# Editing a nanobody against a Planctomycetaceae recombinase

A tryptophan, the only one in the target's sequence, lies in a loop between two short stretches rich in charged residues. The target was a recombinase family protein from a Planctomycetaceae bacterium, possibly a single domain of it, and the binder was a nanobody of 121 residues. All structures and outcomes here were computed, so every statement about binding is a prediction and none is a measurement.

Target sequence: MNHKQPIRPAIYVRASSKGPVGTGAIASQVDALRARIRQDDLVLEGSFCFIDEGASGISSHRPALDRLRDQVAMGAVDRIYVHSPDRLAWNRDDYVLIIDDFQHFGIEIIFIDQALKGGPVEKPL

Starting nanobody: QVQLQESGGGLVQAGGSLRLSCAASGRSFSIPIMGWYRQAPGKERELVATIISDDGTEYADSVRGRFTIARDNAKNTVYLQMNSLNPEDTAVYYCNALLLSIRPGEKYDYWGQGTQVTVSS

Computed backbone of the complex, before any changes:
Amino acid sequence: MNHKQPIRPAIYVRASSKGPVGTGAIASQVDALRARIRQDDLVLEGSFCFIDEGASGISSHRPALDRLRDQVAMGAVDRIYVHSPDRLAWNRDDYVLIIDDFQHFGIEIIFIDQALKGGPVEKPL
Amino acid sequence: QVQLQESGGGLVQAGGSLRLSCAASGRSFSIPIMGWYRQAPGKERELVATIISDDGTEYADSVRGRFTIARDNAKNTVYLQMNSLNPEDTAVYYCNALLLSIRPGEKYDYWGQGTQVTVSS
């Protein structure tokens, strides 16, 4: 029985629409996403780092997201790492459309700022 | 599975205030997207407010400036503070939670049973 091919990761990064725009915010996201991919024992190819600078999640002008969606449709990506859901969309309808599209192509999505794990939750006193 | 329980509905006079709560329970307590929708008799369900993570909020134009959505991530609970209520706000209010799917095909879109809000003049 042949083993499955290694998982092929990509990252998507977008500048926050809150507060002053700073280059450090993008670099911090990239560093955190690369660190998580290393923790998962995966290798990120440089061409699979997709960054939209100054873009809004409401705007239709997200050329790096468009290129990522093209790579997904071509079957080149298995897992997408994103810092938080608000990097993909600002509203529910756009979020659902993007997630449904990725799920249609069998893509796993990891948001590194949010844990859907059963981590400890501090109870109120 | 995730269960959503709304509370805080009821009868209130025009100009008054009301606070809705929606508590999510289940195996995961971290829910990245929560929101409120409403449905008046004979009308389609419409967006009231959503909150994505800690950074993103969206409001229907009809409630902007009067309603505030907030969440307590430690309790997996979302709140809707409704101020300056008018009779047109009368509806059943539904909580919605969108979970992040780690695997393809996993259910990620959950709805509550609804809570009635009635605003009298």
């Amino acid at each position: 029985m042949n083993h499955k091919q290694p998982i092929r990761p990509a990252i998507y990064v977008r500048a926050s629409s809150k507060g002053p725009v700073g280059t450090g915010a993008i670099a911090s996201q990239v560093d955190a996403l690369r660190a998580r991919i290393r923790q998962d024992d995966l290798v990120l190819e440089g061409s699979f780092c997709f960054i939209d600078e100054g873009a809004s999640g409401i705007s239709s002008h997200r050329p790096a997201l468009d290129r990522l969606r093209d790579q997904v449709a071509m079957g080149a990506v298995d897992r997408i790492y994103v810092h938080s859901p608000d990097r993909l969309a600002w509203n529910r309808d756009d979020y659902v459309l993007i997630i449904d599209d990725f799920q249609h192509f069998g893509i796993e999505i990891i948001f590194i700022d949010q844990a859907l794990k059963g981590g400890p939750v501090e109870k109120p006193l | 599975q995730v269960q959503l329980q709304e509370s805080g509905g009821g009868l209130v006079q025009a100009g008054g205030s009301l606070r809705l709560s929606c508590a999510a329970s289940g195996r995961s307590f971290s829910i990245p997207i929560m929101g409120w929708y409403r449905q008046a008799p004979g009308k389609e369900r419409e967006l009231v407010a959503t909150i994505i993570s800690d950074d993103g909020t969206e409001y229907a134009d009809s409630v902007r400036g009067r309603f505030t959505i907030a969440r307590d991530n430690a309790k997996n609970t979302v709140y809707l503070q409704m101020n300056s209520l008018n009779p047109e706000d009368t509806a059943v209010y539904y909580c919605n939670a969108l979970l992040l799917s780690i695997r393809p095909g996993e259910k990620y879109d959950y709805w509550g049973q609804g809570t009635q809000v009635t605003v009298s003049s």

Residues are numbered sequentially along each chain, with no antibody numbering scheme. Each variant was made from the best design so far and compared with it. The starting nanobody could not be placed on the target with confidence.

## F29->L

With F29->L in CDR1, the binder's predicted affinity held roughly steady. The edit exchanged an aromatic ring for a smaller, branched side chain that was still hydrophobic. Neither version had a dependable pose, so there were no contacts to compare, and F29 stayed.

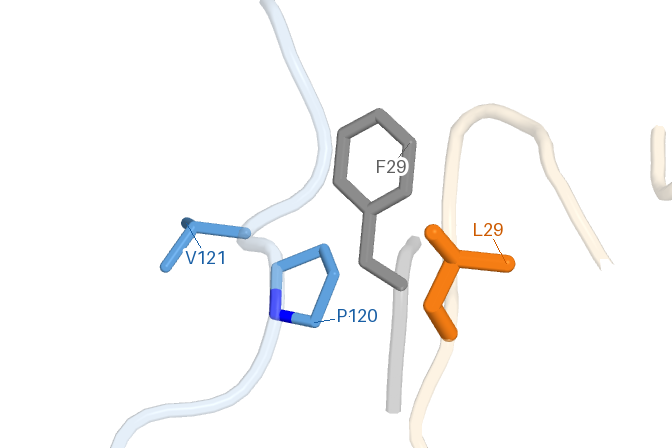
F29->L near target P120 and V121, with the old side chain in gray, the new one in orange and the target's residues in blue. Here and below, any dashes link polar atoms that lie close in one sampled model; the text follows the consensus of the predictions, so the two can differ.

## L100->M

Following L100->M in CDR3, the binder was predicted to hold the target about as tightly as before. The leucine had no reliable placement, whereas the more flexible methionine rested against target F111 and Q114. That packing brought no clear advantage, and the edit was not kept.

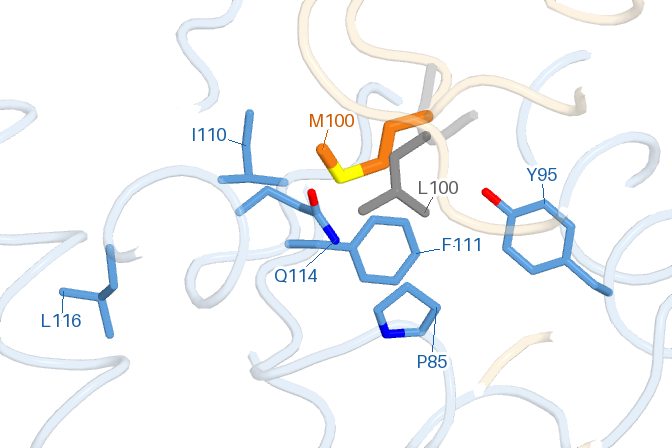
L100->M with target P85, Y95, F111 and Q114 among the residues shown.

## L98->F

The computed outcome of L98->F in CDR3 was a loss. A rigid ring may have been too bulky where the leucine sat, but the pose was uncertain both before and after, leaving that explanation untested. L98 was retained.

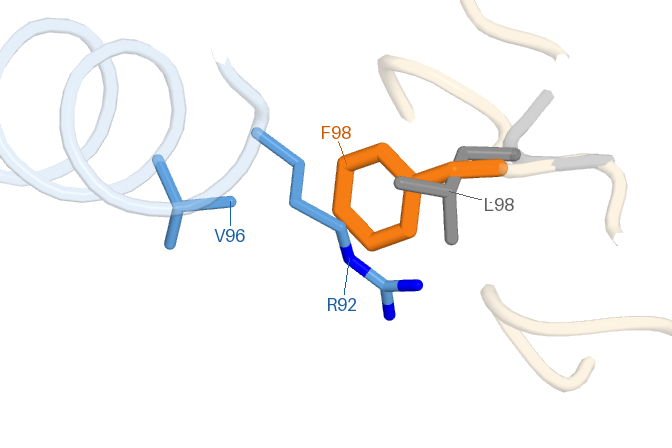
L98->F beside target R92 and V96, with the old binder laid onto the new pose.

## Y108->T

Y108->T, also in CDR3, disfavored binding in the model. Threonine kept a hydroxyl but gave up the broad aromatic surface of tyrosine. Neither design docked convincingly, so no particular contact could be blamed, and the starting sequence remained the best design so far.

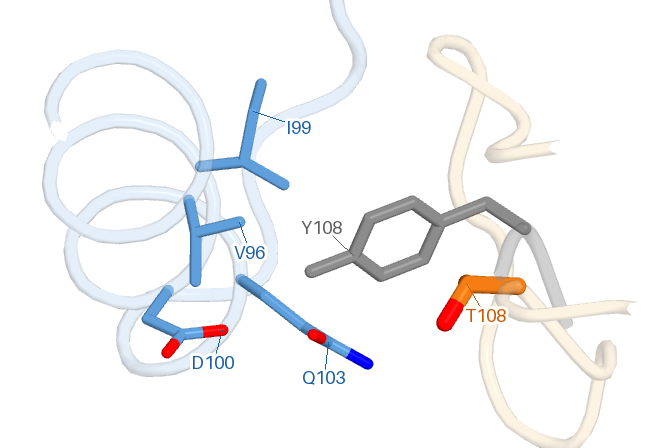
Y108->T with target V96, I99, D100 and Q103.

## I102->M

With I102->M engineered into CDR3, the binder was expected to be an essentially unchanged partner. One hydrophobic side chain replaced another of similar size, and the position of the binder on the target remained unresolved. The isoleucine stayed.

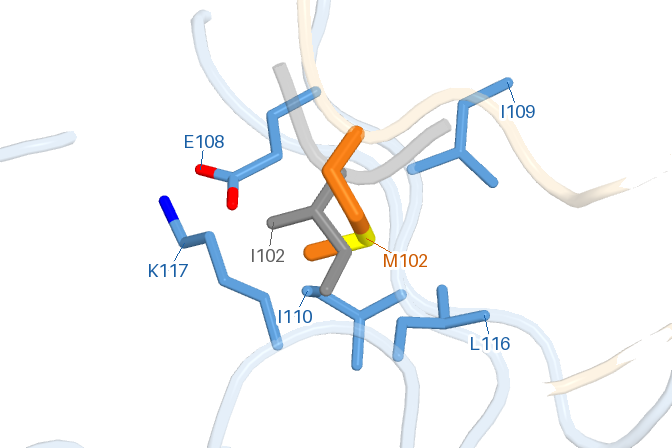
I102->M with target E108, I109, I110, L116 and K117.

## N96->V

N96->V, at the base of CDR3, was evaluated and the prediction was unfavorable. Valine lacks the amide through which asparagine gives and accepts hydrogen bonds. That may have mattered, although neither model was certain enough to reveal a partner, and the edit was dropped.

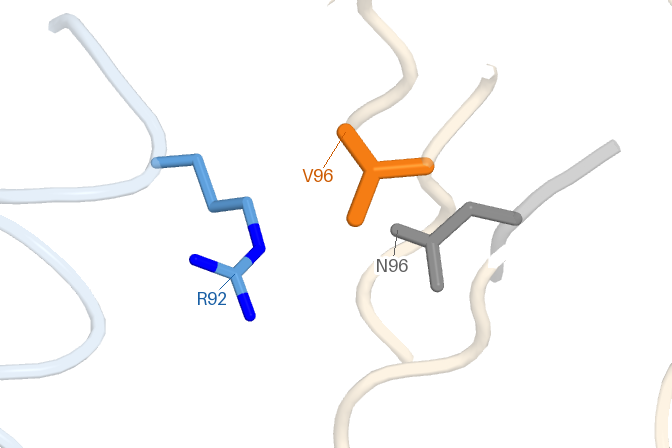
N96->V near target R92.

## Y108->F

With Y108->F in CDR3, the binder's predicted affinity rose. The complex now had a credible pose, in which the phenylalanine lay against target E122. Since threonine had fared worse here, a reasonable inference was that the position benefited from a ring and did better without its hydroxyl. The variant became the best design so far, and F108 was carried forward.

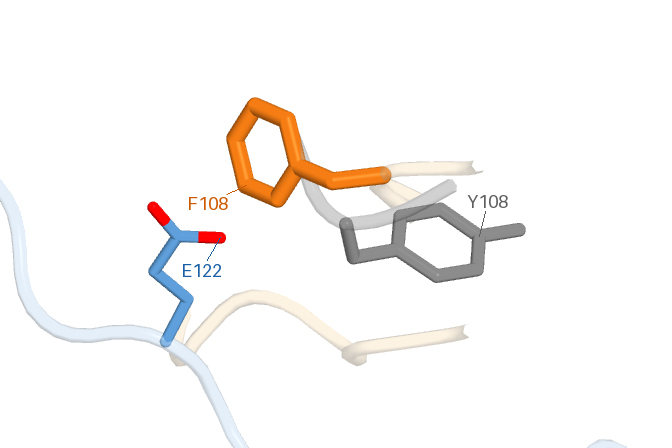
Y108->F beside target E122, with the old binder laid onto the new pose.

## P104->Y

Following P104->Y in CDR3, the binder was predicted to grip the target less tightly. The proline had packed against Q103 on a target helix, and with tyrosine the pose was no longer trustworthy. Proline restricts the backbone, so the edit may have loosened the loop as well as adding bulk. P104 was kept.

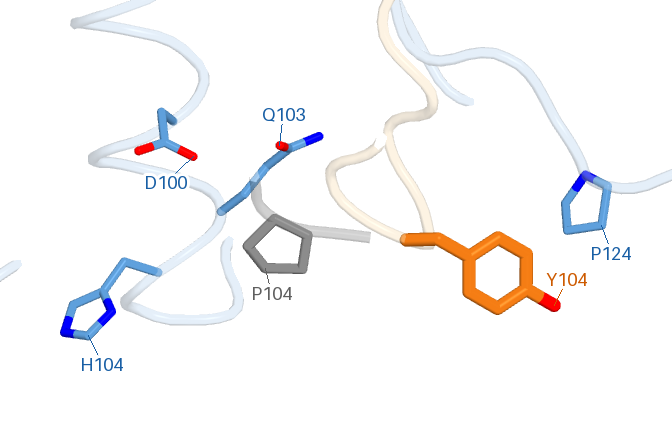
P104->Y near target D100, Q103, H104 and P124, with the variant laid onto the earlier design's pose.

## D55->L and D109->S

The computed outcome of D55->L in CDR2 together with D109->S in CDR3 was a large loss. Binder D55 had hydrogen bonded to target S16 and S17, formed a salt bridge with R87 and packed on K18 and D86. Its backbone also bonded to target D86, despite the nearness of their like charges. Binder D109 had formed a salt bridge with target R92.

The variant had no dependable pose. Removing carboxylates that paired with target arginines was a plausible cause, but the damage could not be divided between the edits. Both were discarded.

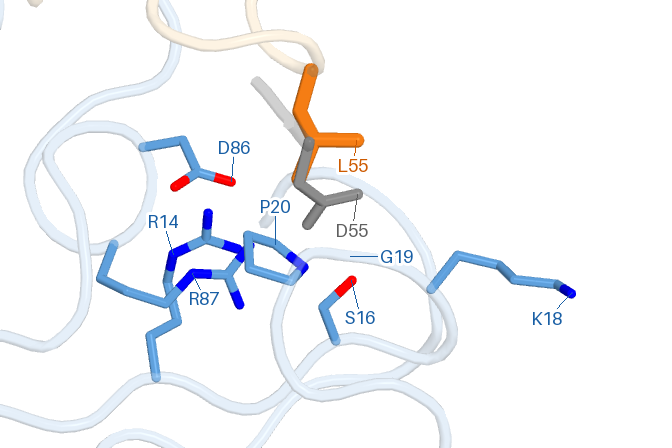
D55->L with target R14, S16, K18, D86 and R87 among the residues shown.

## P32->M and S101->F

P32->M in CDR1, combined with S101->F in CDR3, disfavored binding in the model. Binder P32 had nestled against target P85 and Y95, while the backbone of binder S101 had hydrogen bonded to target Q103. Both replacements were larger, and the binder could no longer be placed reliably. Crowding or altered loop shape at either position might have been responsible, and neither edit was kept.

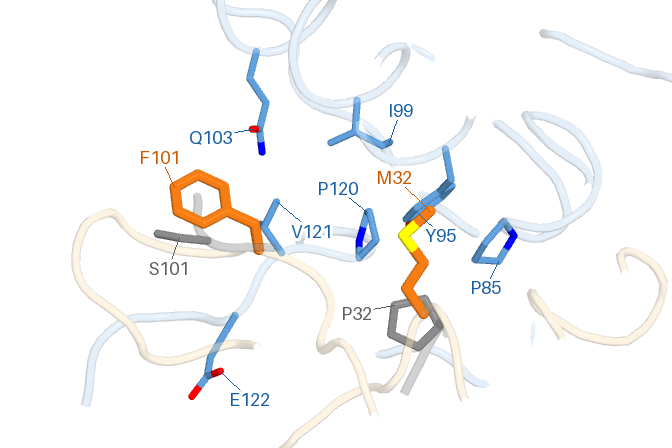
P32->M and S101->F near target P85, Y95, I99 and Q103, with the variant laid onto the earlier design's pose.

## S28->T

With S28->T engineered into CDR1, the binder was expected to be much the same partner as before. Neither serine nor threonine touched the target consistently, which fitted a position tolerant of an extra methyl group. Elsewhere, binder D55 picked up a salt bridge with target R14, without a clear overall benefit. S28 stayed.

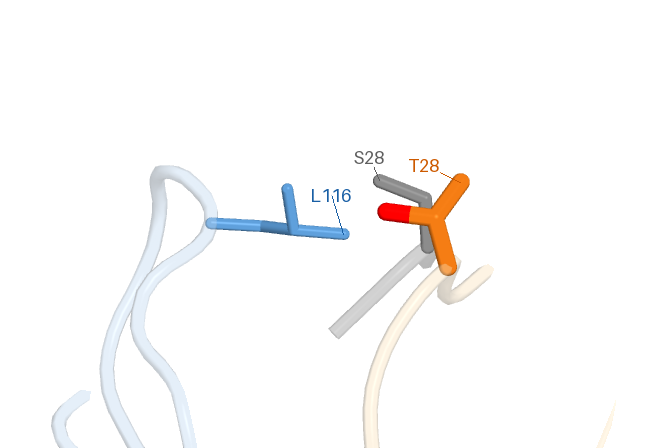
S28->T near target L116.

## I102->F and F108->N

I102->F and F108->N were evaluated together in CDR3, and the prediction was strongly unfavorable. Binder I102 had only grazed target Q103, V121, E122 and P124, and binder F108 had leaned on E122. The variant lost its well-defined pose. Removing the ring at 108 echoed the earlier result with threonine, but the added bulk at 102 could also have contributed. Both edits were set aside.

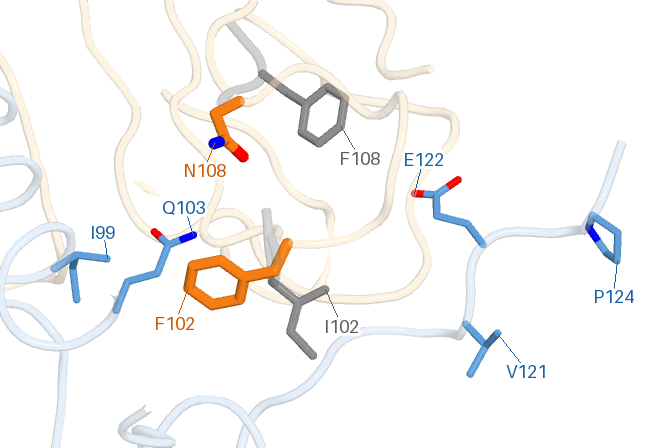
I102->F and F108->N with target I99, Q103, V121, E122 and P124.

## D55->G and E58->K

With D55->G and E58->K in CDR2, the binder's predicted affinity fell. Glycine removed the side chain that had engaged target S16, S17 and R87, and lysine reversed the charge of a residue that had packed on target N91. No reliable pose remained. As with the variant containing D55->L, the result suggested a preference for an acid at 55, but a second edit again prevented a firm attribution. The best design so far was unchanged.

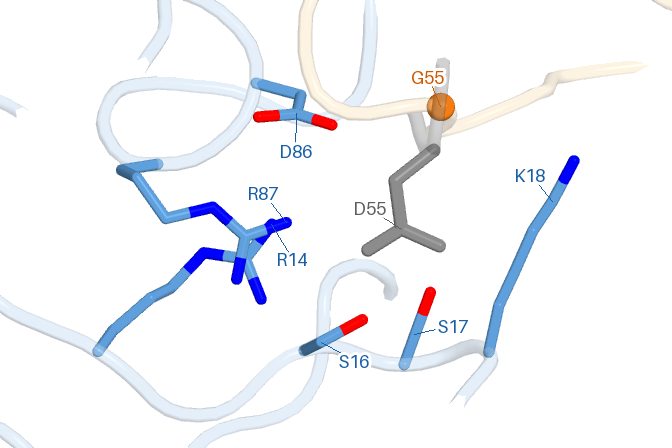
D55->G near target R14, S16, S17, K18, D86 and R87, with the variant laid onto the earlier design's pose.

## Y110->I

Following Y110->I in CDR3, the binder was predicted to bind less tightly. The tyrosine had hydrogen bonded to target E122, something an isoleucine side chain cannot do, and the variant's placement became uncertain. Either that bond or the ring's support of the loop may have been missed. Y110 was retained.

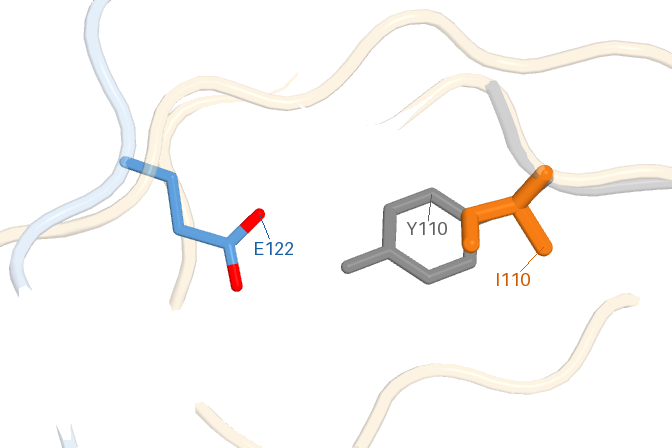
Y110->I beside target E122, with the variant laid onto the earlier design's pose.

## L99->H

The computed outcome of L99->H in CDR3 was a loss. The leucine had packed on target E122, and with histidine the complex was no longer modeled with confidence. Although histidine can hydrogen bond to a glutamate, the result suggested that leucine's shape or nonpolar surface was more useful here. The edit was not kept.

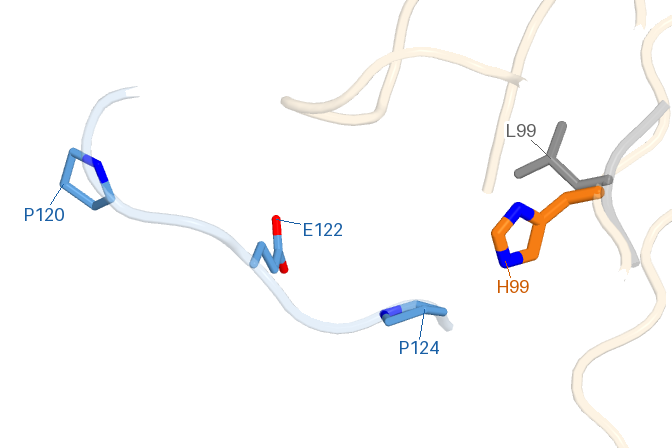
L99->H with target P120, E122 and P124.

## S30->T

S30->T in CDR1 favored binding in the model. The serine had made no lasting contact, whereas the backbone of the threonine hydrogen bonded to target Q114. Elsewhere, the backbone of binder D54 bonded to target D86, binder D55 formed a salt bridge with target R14, and binder L100 made a backbone-to-backbone hydrogen bond with target L125.

Because the new bond at 30 came from the main chain, the branched threonine probably acted by steadying CDR1 and adjusting how the binder sat. The R14 bridge was unlikely to be the whole explanation, since it had also appeared with S28->T. This variant became the best design so far, carrying T30 and F108.

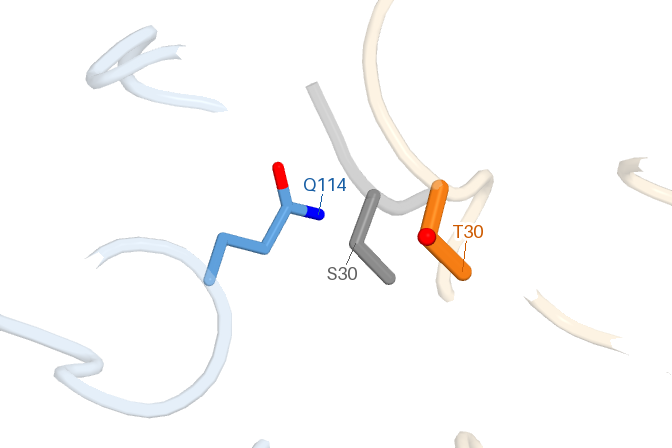
S30->T beside target Q114.

## D55->E and E58->D

With D55->E and E58->D engineered into CDR2, the binder was expected to be a tighter partner. Both edits preserved the negative charge while changing its reach. The longer E55 formed a salt bridge with target R87, where D55 had paired with R14. It kept the hydrogen bonds to target S17, added one to S16, and packed on S16 and W90 in place of S17 and D86. Its backbone bond to target D86 persisted, as did the closeness of their like charges.

The shorter D58 hydrogen bonded to target N91, which E58 had merely rested against. Binder framework residue Y37 gained a hydrogen bond to target R92, while binder I52 lost its packing on target A89 and N91. The acids seemed to fit their polar partners better at these lengths, though neither edit was tested alone. Both were carried forward.

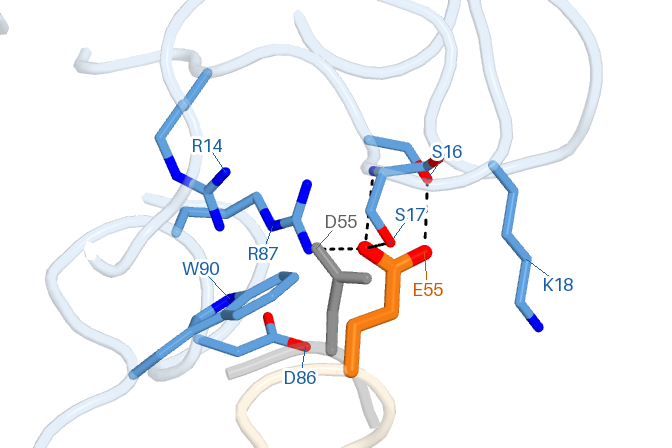
D55->E with target R14, S16, S17, K18, D86, R87 and W90.

## The resulting design

The best design overall carried S30->T, D55->E, E58->D and Y108->F. It was predicted to bind far better than the starting nanobody, and its interface was modeled with confidence.

Final nanobody: QVQLQESGGGLVQAGGSLRLSCAASGRSFTIPIMGWYRQAPGKERELVATIISDEGTDYADSVRGRFTIARDNAKNTVYLQMNSLNPEDTAVYYCNALLLSIRPGEKFDYWGQGTQVTVSS

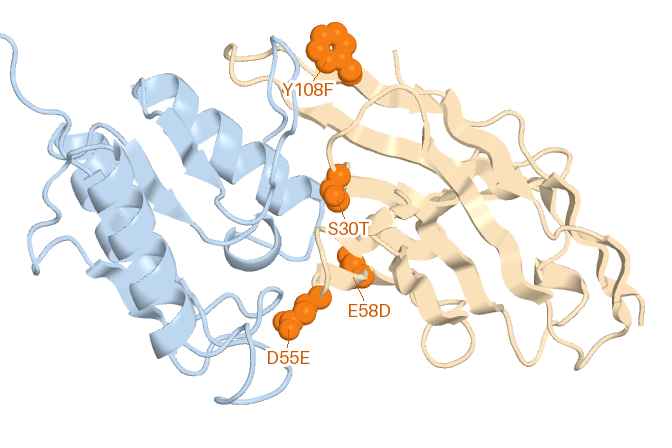
The whole final complex, with the target in pale blue, the binder in pale orange and the side chains that differ from the start as orange spheres.

## What this target wants from a binder

The predictions favored acidic side chains facing the target's polar loops and basic residues. Binder E55 engaged target S16, S17 and R87, and binder D58 met target N91. Target R92 was a focal point, forming a salt bridge with binder D109, hydrogen bonding with Y37 and N96, and packing against I33 and L98. The charges ran the other way at target D100, which paired with binder K107.

Nonpolar side chains suited the neighboring surface. Binder I52 packed on target P85, D86, W90 and Y95, and binder L100 covered target Y95, V96 and I99. Binder F29, P32 and I102 lay along the target's C-terminal stretch, which includes P120, P124 and L125.

Loop shape also appeared to matter, since the binder's backbone bonded to target Q114 at position 30, D86 at 54 and 55, Q103 at 101 and 102, and L125 at 100. The models favored threonine at 30 and proline at 104. They also favored F108, L99 and Y110, although their earlier contacts with target E122 were not part of the final interface and their role may have been indirect.

The predictions argued against phenylalanine at 98, valine at 96, histidine at 99, tyrosine at 104, threonine at 108 and isoleucine at 110. Removing the acids at 55, 58 or 109, or enlarging 32 or 101, also fared poorly, as did a ring at 102, but only in paired edits. Every predicted gain came from conservative edits that kept a side chain's character and adjusted it by a hydroxyl, a methyl or a methylene.